# Exploring a nanobody against a CPXCG motif-containing cysteine-rich protein

The target is a CPXCG motif-containing cysteine-rich protein from Planctomycetota.

Target sequence: MTKPQRRRRRQRSTFLEAAYICPSCGEEIIVPVDLSQGSFQEYVEDCPVCCCPNVITVEMDEHFDDQLQVMVRPE

Starting nanobody, numbered sequentially along the chain: QVQLQESGGGLVQPGGSLRLSCAASGDTDYLHSMGWYRQAPGHQRELVAVKIGDNIIVYTESVKGRFTISRDNARKMVYLQMNSLKPEDTAVYYCNARSYFYEGGDLYKYVYWGQGTQVTVSS

Computed backbone of the complex, before any changes:
Amino acid sequence: MTKPQRRRRRQRSTFLEAAYICPSCGEEIIVPVDLSQGSFQEYVEDCPVCCCPNVITVEMDEHFDDQLQVMVRPE
Amino acid sequence: QVQLQESGGGLVQPGGSLRLSCAASGDTDYLHSMGWYRQAPGHQRELVAVKIGDNIIVYTESVKGRFTISRDNARKMVYLQMNSLKPEDTAVYYCNARSYFYEGGDLYKYVYWGQGTQVTVSS
């Protein structure tokens, strides 16, 4: 008798990667993204290259589930 | 090794729309990102929008909801649809591309710029 194994976990791509372009130094910065609790996050991060603080907003593109929309501004 | 050619700029009234196009040619096999920056007189060049790989879109906050970037990887094109234009959007818009190239265990990064196309939003 074969019992199919049903996976019950919150599989919402708990480890995604996104990127932004630092407005002060122009470097591409890779950031981890966890959208398991929703399609939106916002936080402050110092650029690891030039140390300038930025407000980073990441959200899932409403038209495409596999696209991330990133907004960046200096703090 | 990569050449970028912009088109689509012009004069438009507030509330109007423009679509910018940029074609990449040359050694385009390693393109990592394509996008748009702008520079107004008296200001530093700023990011407007960039598409990184297949799934990441970055916008500056001031264009959120008004501008849409899209990319045709087969034709090596990037587009910027600019709606609801405002006088503060007046600038020279530059196409930008980045190529990442791995050789001998090292990563080489190249940044390319177009010559720019003027967008003027004026009543």

All structures and outcomes here are computed predictions, not measurements, and real binding may differ.

## Round 1: L31I+I57T+E103D+V111E

Q: Judge the nanobody variant L31I+I57T+E103D+V111E: does predicted binding drop?

A: No, it climbs, and this design becomes the reference for later replacements. In the binder's CDR2 loop, T57 keeps isoleucine's backbone hydrogen bonds to target L68 and V70. The other replaced positions make no lasting contact before or after. Binder I52, I56 and D54 gain contacts with target I21, A19 and Q67, respectively, but no single replacement can be credited.

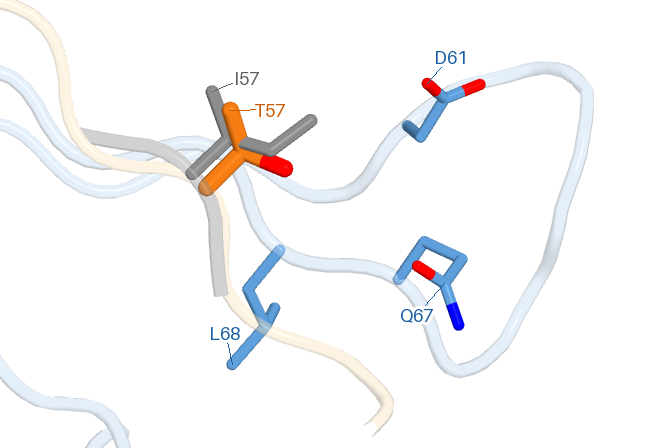
I57T, with the old side chain gray, the new one orange, and target D61, Q67 and L68 blue. Only one of the repeated predictions is pictured each time, with dashes for its possible hydrogen bonds; some don't hold up in repeat predictions, and the text doesn't count them.

## Round 2: V58P+Y100L

Q: Up, down, or flat: predicted binding after V58P+Y100L?

A: Far down, with no reliable placement on the target. Binder V58 lay against target Y20 and V70, and binder Y100 hydrogen-bonded to target E28. Proline may distort the paired strand, and leucine lacks tyrosine's hydroxyl.

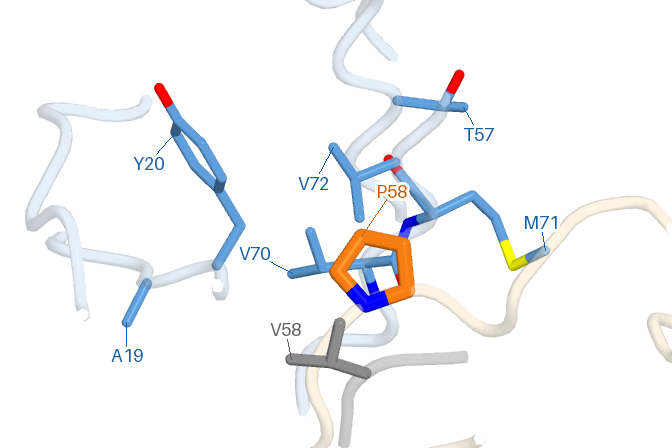
V58P overlaid on the reference pose, near target Y20 and V70.

## Round 3: I52M+I56L+R98Y+Y100I

Q: Would you call I52M+I56L+R98Y+Y100I a gain or a loss for predicted binding?

A: Seemingly a large loss, and the complex is uncertain. The original isoleucines covered target A18, A19, I21 and E28, while binder R98 and Y100 hydrogen-bonded to target G26 and E28. Both shape fit and polar bonding may suffer.

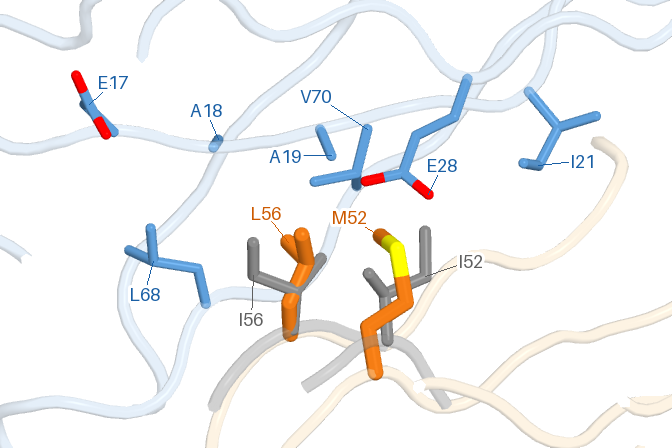
I52M+I56L overlaid on the reference pose, near target A18, A19 and I21.

## Round 4: I52T+T57N+R98A+F101W

Q: Does I52T+T57N+R98A+F101W lose predicted affinity?

A: Yes, it does, and the pose shifts. Binder T52 hydrogen-bonds to target E28 but leaves A19 and I21, while binder N57 adds bonds to target Q67 and Q69. Position 101 stays unengaged. The bonds from binder positions 54, 98 and 100 disappear, which may outweigh the additions.

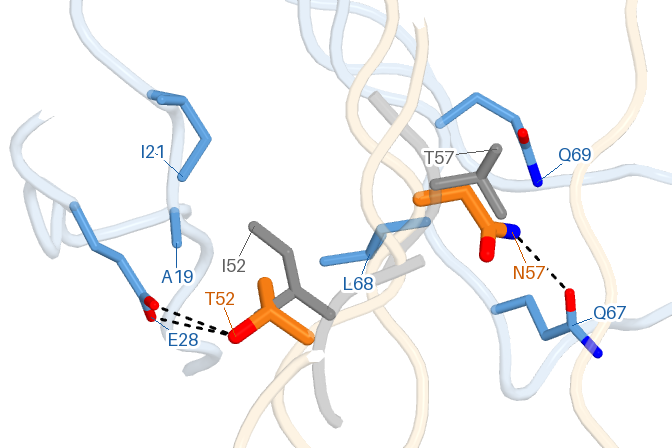
I52T+T57N with target E28, Q67 and Q69.

## Round 5: H32G+R98K

Q: Judge H32G+R98K: does modelled binding drop?

A: Yes, steeply, and no dependable arrangement emerges. Glycine removes the histidine that hydrogen-bonded to target E28. Lysine keeps arginine's charge but may not reproduce its bond to the backbone of target G26.

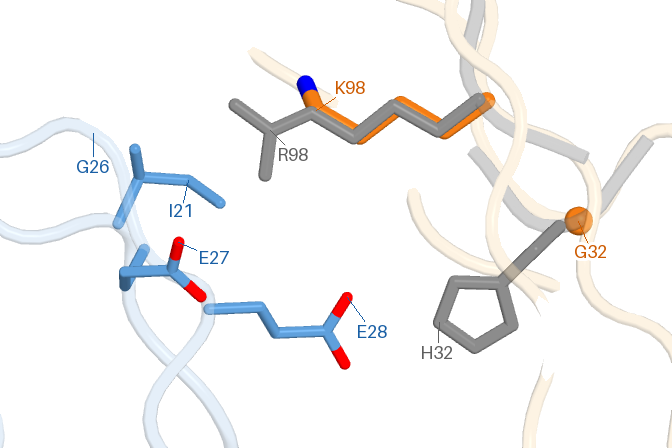
H32G+R98K overlaid on the reference pose, near target G26 and E28.

## Round 6: D29F+F101Y

Q: Up, down, or flat: expected binding after D29F+F101Y?

A: Far down. Neither position holds a target contact before or after, and binder K109 even gains a salt bridge to target E27. The contacts do not explain the loss.

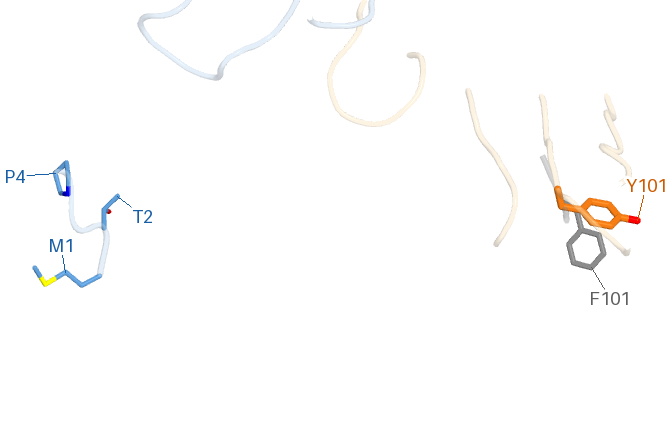
F101Y with target M1, T2 and P4.

## Round 7: F101Y+D103N

Q: In your view, is F101Y+D103N a predicted gain or loss for binding?

A: Seemingly a loss. Neither CDR3 position consistently touches the target in either design, so the cause is unclear.

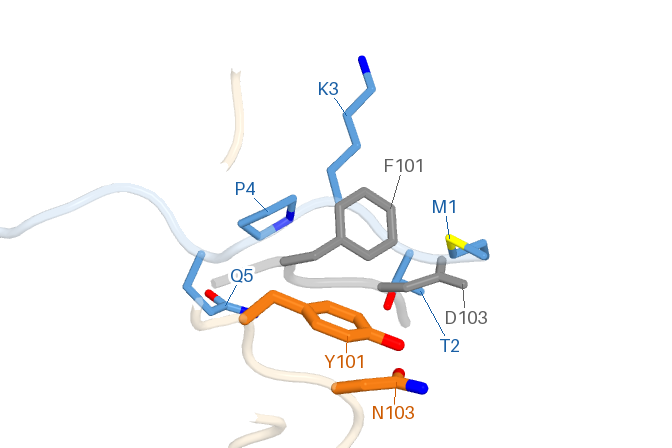
F101Y+D103N with target M1 through Q5.

## Round 8: Y30P+Y100F

Q: Is Y30P+Y100F expected to lose affinity?

A: Yes, a great deal, and its placement is uncertain. Phenylalanine lacks the hydroxyl that bonded to target E28. Binder Y30 had no lasting contact, but proline could reshape CDR1, so the missing hydroxyl cannot take all the blame.

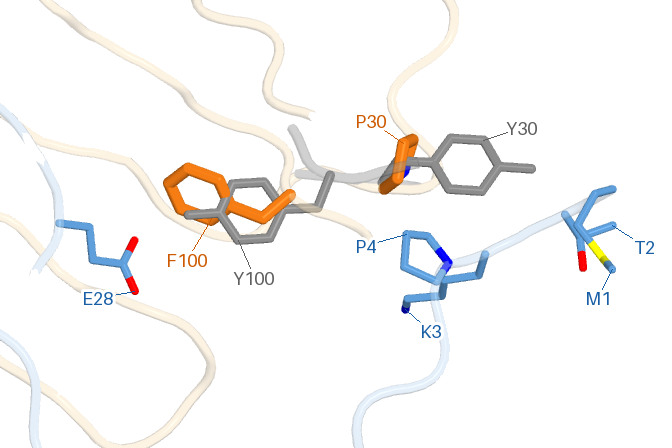
Y30P+Y100F overlaid on the reference pose, near target P4 and E28.

## Round 9: N55D+Y102L

Q: Judge N55D+Y102L: does computed binding drop?

A: Yes, sharply, leaving no trustworthy complex. Binder N55 hydrogen-bonded to the backbone of target D66, rested on Q67 and paired with L68, while binder Y102 was unengaged. Aspartate's side chain cannot donate a hydrogen bond as asparagine's does, a plausible cause.

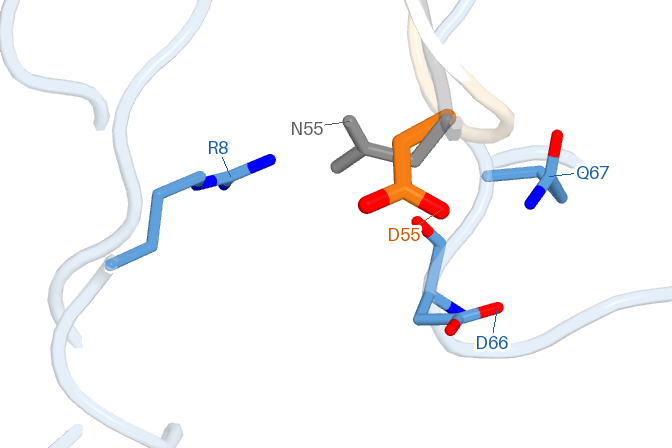
N55D overlaid on the reference pose, near target D66 and Q67.

## Round 10: Y30D+D54R+T57F+Y102L

Q: Up, down, or flat: predicted binding after Y30D+D54R+T57F+Y102L?

A: About flat, so the reference stays. Binder F57 keeps the backbone pairing and leans on target Q67, and binder K109 gains a salt bridge to target E27. These may offset lost contacts, including position 54's bond to target Q67 and position 100's to E28. Positions 30 and 102 remain unengaged.

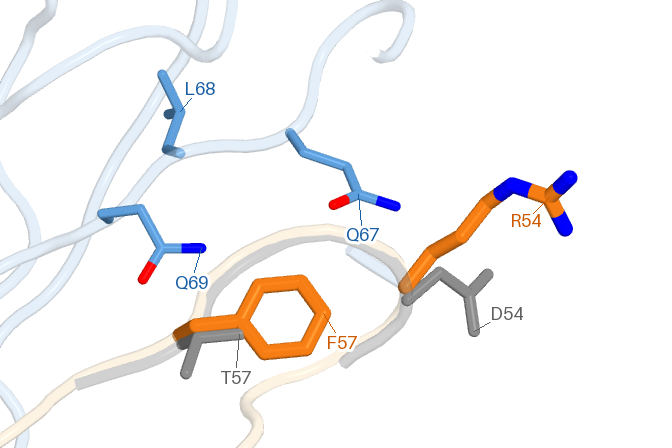
D54R+T57F with target Q67, L68 and Q69.

## Round 11: N55D+Y102N

Q: Would you call N55D+Y102N a gain or a loss for modelled binding?

A: Seemingly a large loss, with no settled pose. The amide that bonded to target D66 is gone again. Since Y102L is tolerated in round 10's combination, suspicion falls on N55D, although it is never tested alone.

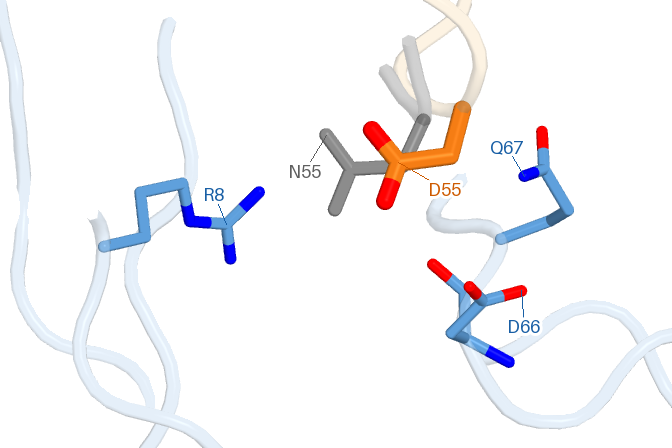
N55D overlaid on the reference pose, near target R8, D66 and Q67.

## Round 12: I56L+R98K+Y100N+L107A

Q: Does I56L+R98K+Y100N+L107A lose predicted affinity?

A: Yes, heavily. Binder L56 keeps target A18 and A19 and adds L68 and V70. However, binder K98 only grazes target G26, position 100 loses target E28, and binder I52 leaves target I21. Position 107 stays unengaged. Extra nonpolar contact apparently cannot make up for these losses.

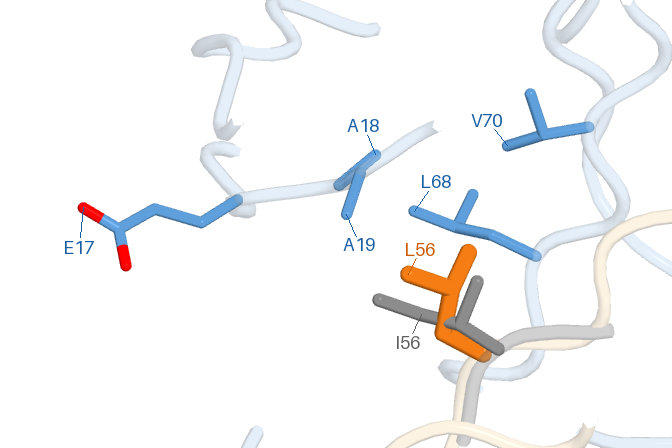
I56L with target A18, A19, L68 and V70.

## Round 13: I52K+L107V

Q: Judge I52K+L107V: does expected binding drop?

A: Yes, greatly, and the binder cannot be placed reliably. Binder I52 sat against target A19, I21 and E28, whereas binder L107 had no regular partner. Burying a charge in this partly nonpolar patch is probably costly, even beside a glutamate.

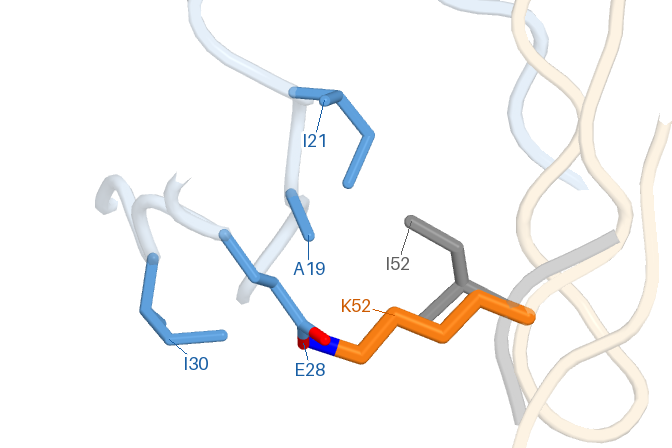
I52K overlaid on the reference pose, near target A19, I21 and E28.

## Round 14: I56T+Y100E

Q: Up, down, or flat: computed binding after I56T+Y100E?

A: Roughly flat, and the pair is not kept. Binder E100 trades the hydrogen bond with target E28 for a salt bridge to target R7, while staying near E28's like charge. Binder T56 leaves target A18, touches V70 and hydrogen-bonds to R9, and binder I52 loses target E28. Gains and costs may cancel.

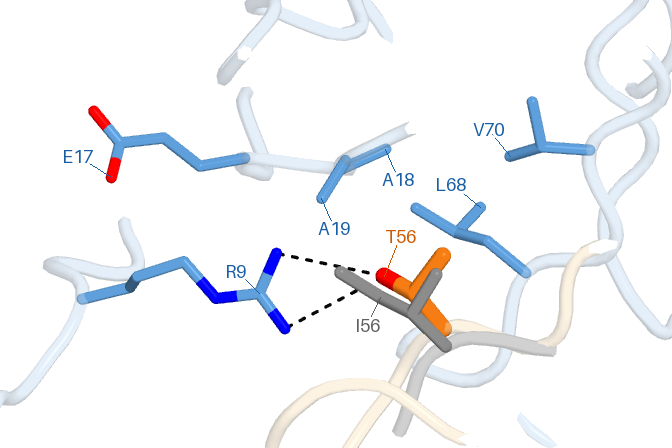
I56T with target R9, A18, A19 and V70.

## Round 15: Y30N+R98Q+Y100R+F101Y

Q: In your view, is Y30N+R98Q+Y100R+F101Y a predicted gain or loss for binding?

A: Seemingly a wash, so the reference stands. Binder R100 turns the hydrogen bond with target E28 into a salt bridge, perhaps compensating for position 98 releasing target G26. Binder E61 gains backbone bonding to target V72, while positions 30 and 101 remain unengaged.

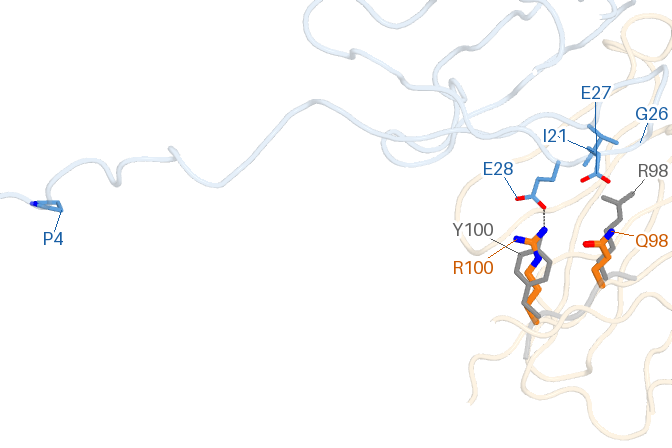
R98Q+Y100R with target G26, E27 and E28.

## Round 16: S99T+Y100E

Q: Does S99T+Y100E lose predicted affinity?

A: No, it gains, and becomes the reference. Binder E100 again exchanges its bond to target E28 for a salt bridge with R7, despite E28's nearby charge. Now binder F101 also meets target P4, and binder Y102 pairs with target Q5's backbone and rests on R7. Position 99 makes no lasting contact either way. The difference from round 14 could come from threonine shaping CDR3, from retaining binder I56, or both.

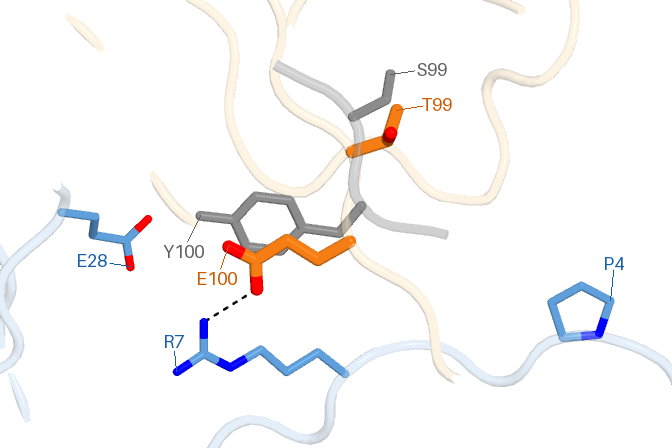
S99T+Y100E with target P4, R7 and E28.

## Round 17: D29G+T57D+V58W+Y59F

Q: Judge D29G+T57D+V58W+Y59F: does modelled binding drop?

A: Yes, severely, with no credible complex. Binder residues 57–59 ran along target L68 to V72, and binder D29 made a backbone hydrogen bond to target R6. Tryptophan may crowd the paired strands and glycine may loosen CDR1, but the effects cannot be separated.

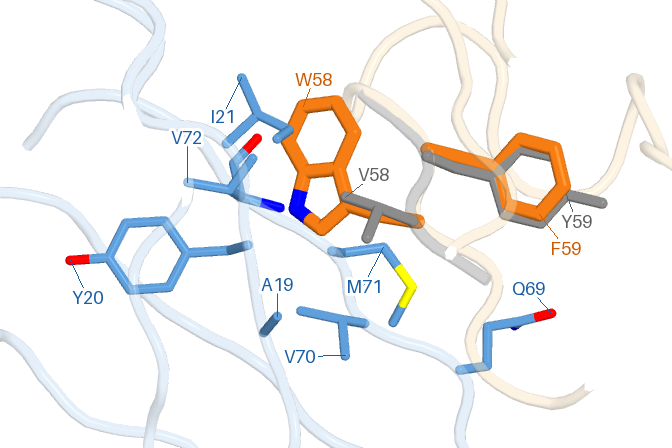
V58W+Y59F overlaid on the reference pose, near target Q69, V70 and V72.

## Round 18: I52W+V58M

Q: Up, down, or flat: predicted binding after I52W+V58M?

A: Far down, with the pose unresolved. Binder I52 fitted against target A19, I21 and E28, and binder V58 against target V70. Larger side chains probably overfill these spaces.

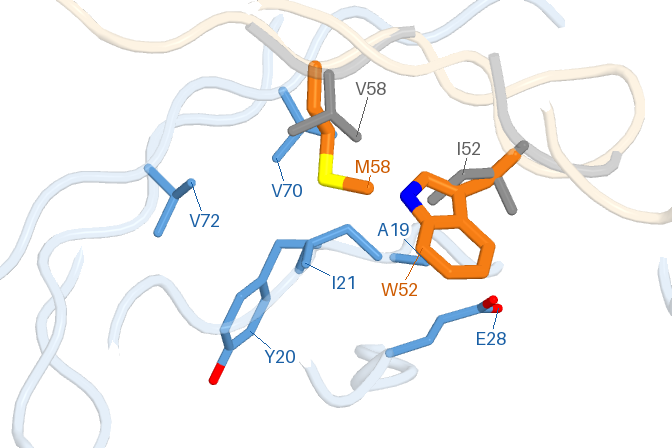
I52W+V58M overlaid on the reference pose, near target A19, I21 and V70.

## The resulting design: L31I+I57T+S99T+Y100E+E103D+V111E

The best design carries the replacements from rounds 1 and 16. It is predicted to bind far better than the start, with moderate confidence in its interface.

Final sequence: QVQLQESGGGLVQPGGSLRLSCAASGDTDYIHSMGWYRQAPGHQRELVAVKIGDNITVYTESVKGRFTISRDNARKMVYLQMNSLKPEDTAVYYCNARTEFYDGGDLYKYEYWGQGTQVTVSS

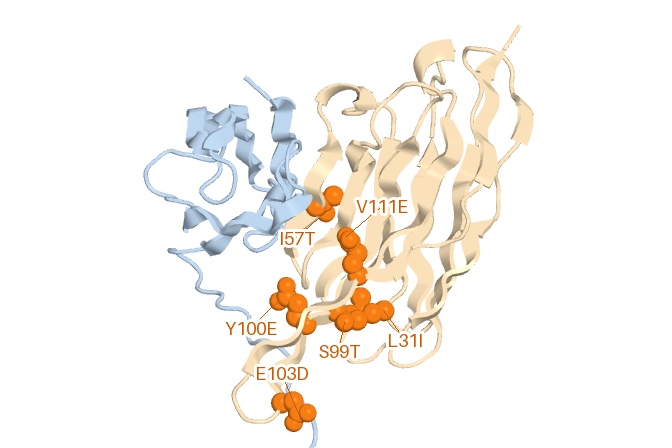
The final complex, with the target pale blue, the binder pale orange and replaced side chains as orange spheres.

## What this target wants from a binder

The predictions favor a CDR2 strand whose positions 55, 57 and 59 pair with the backbone of target L68, V70 and V72. They favor asparagine at 55 and compact, branched side chains at 52, 56 and 58, against target A18, A19, I21 and V70. Position 57 keeps its pairing with several different side chains. Framework L47, E61 and K64 also contact the target but are untested.

Elsewhere, the favored design keeps binder H32 and R98 hydrogen-bonded to target E28 and G26. Position 100 fares best with a polar partner: tyrosine or arginine for target E28, or glutamate for target R7, with binder F101 and Y102 lying along the target's N-terminal segment.

The predictions argue against charge or bulk at 52, aspartate at 55, proline or large residues at 58, and nonpolar residues or short asparagine at 100. Each warning is inferred from replacements made in combination.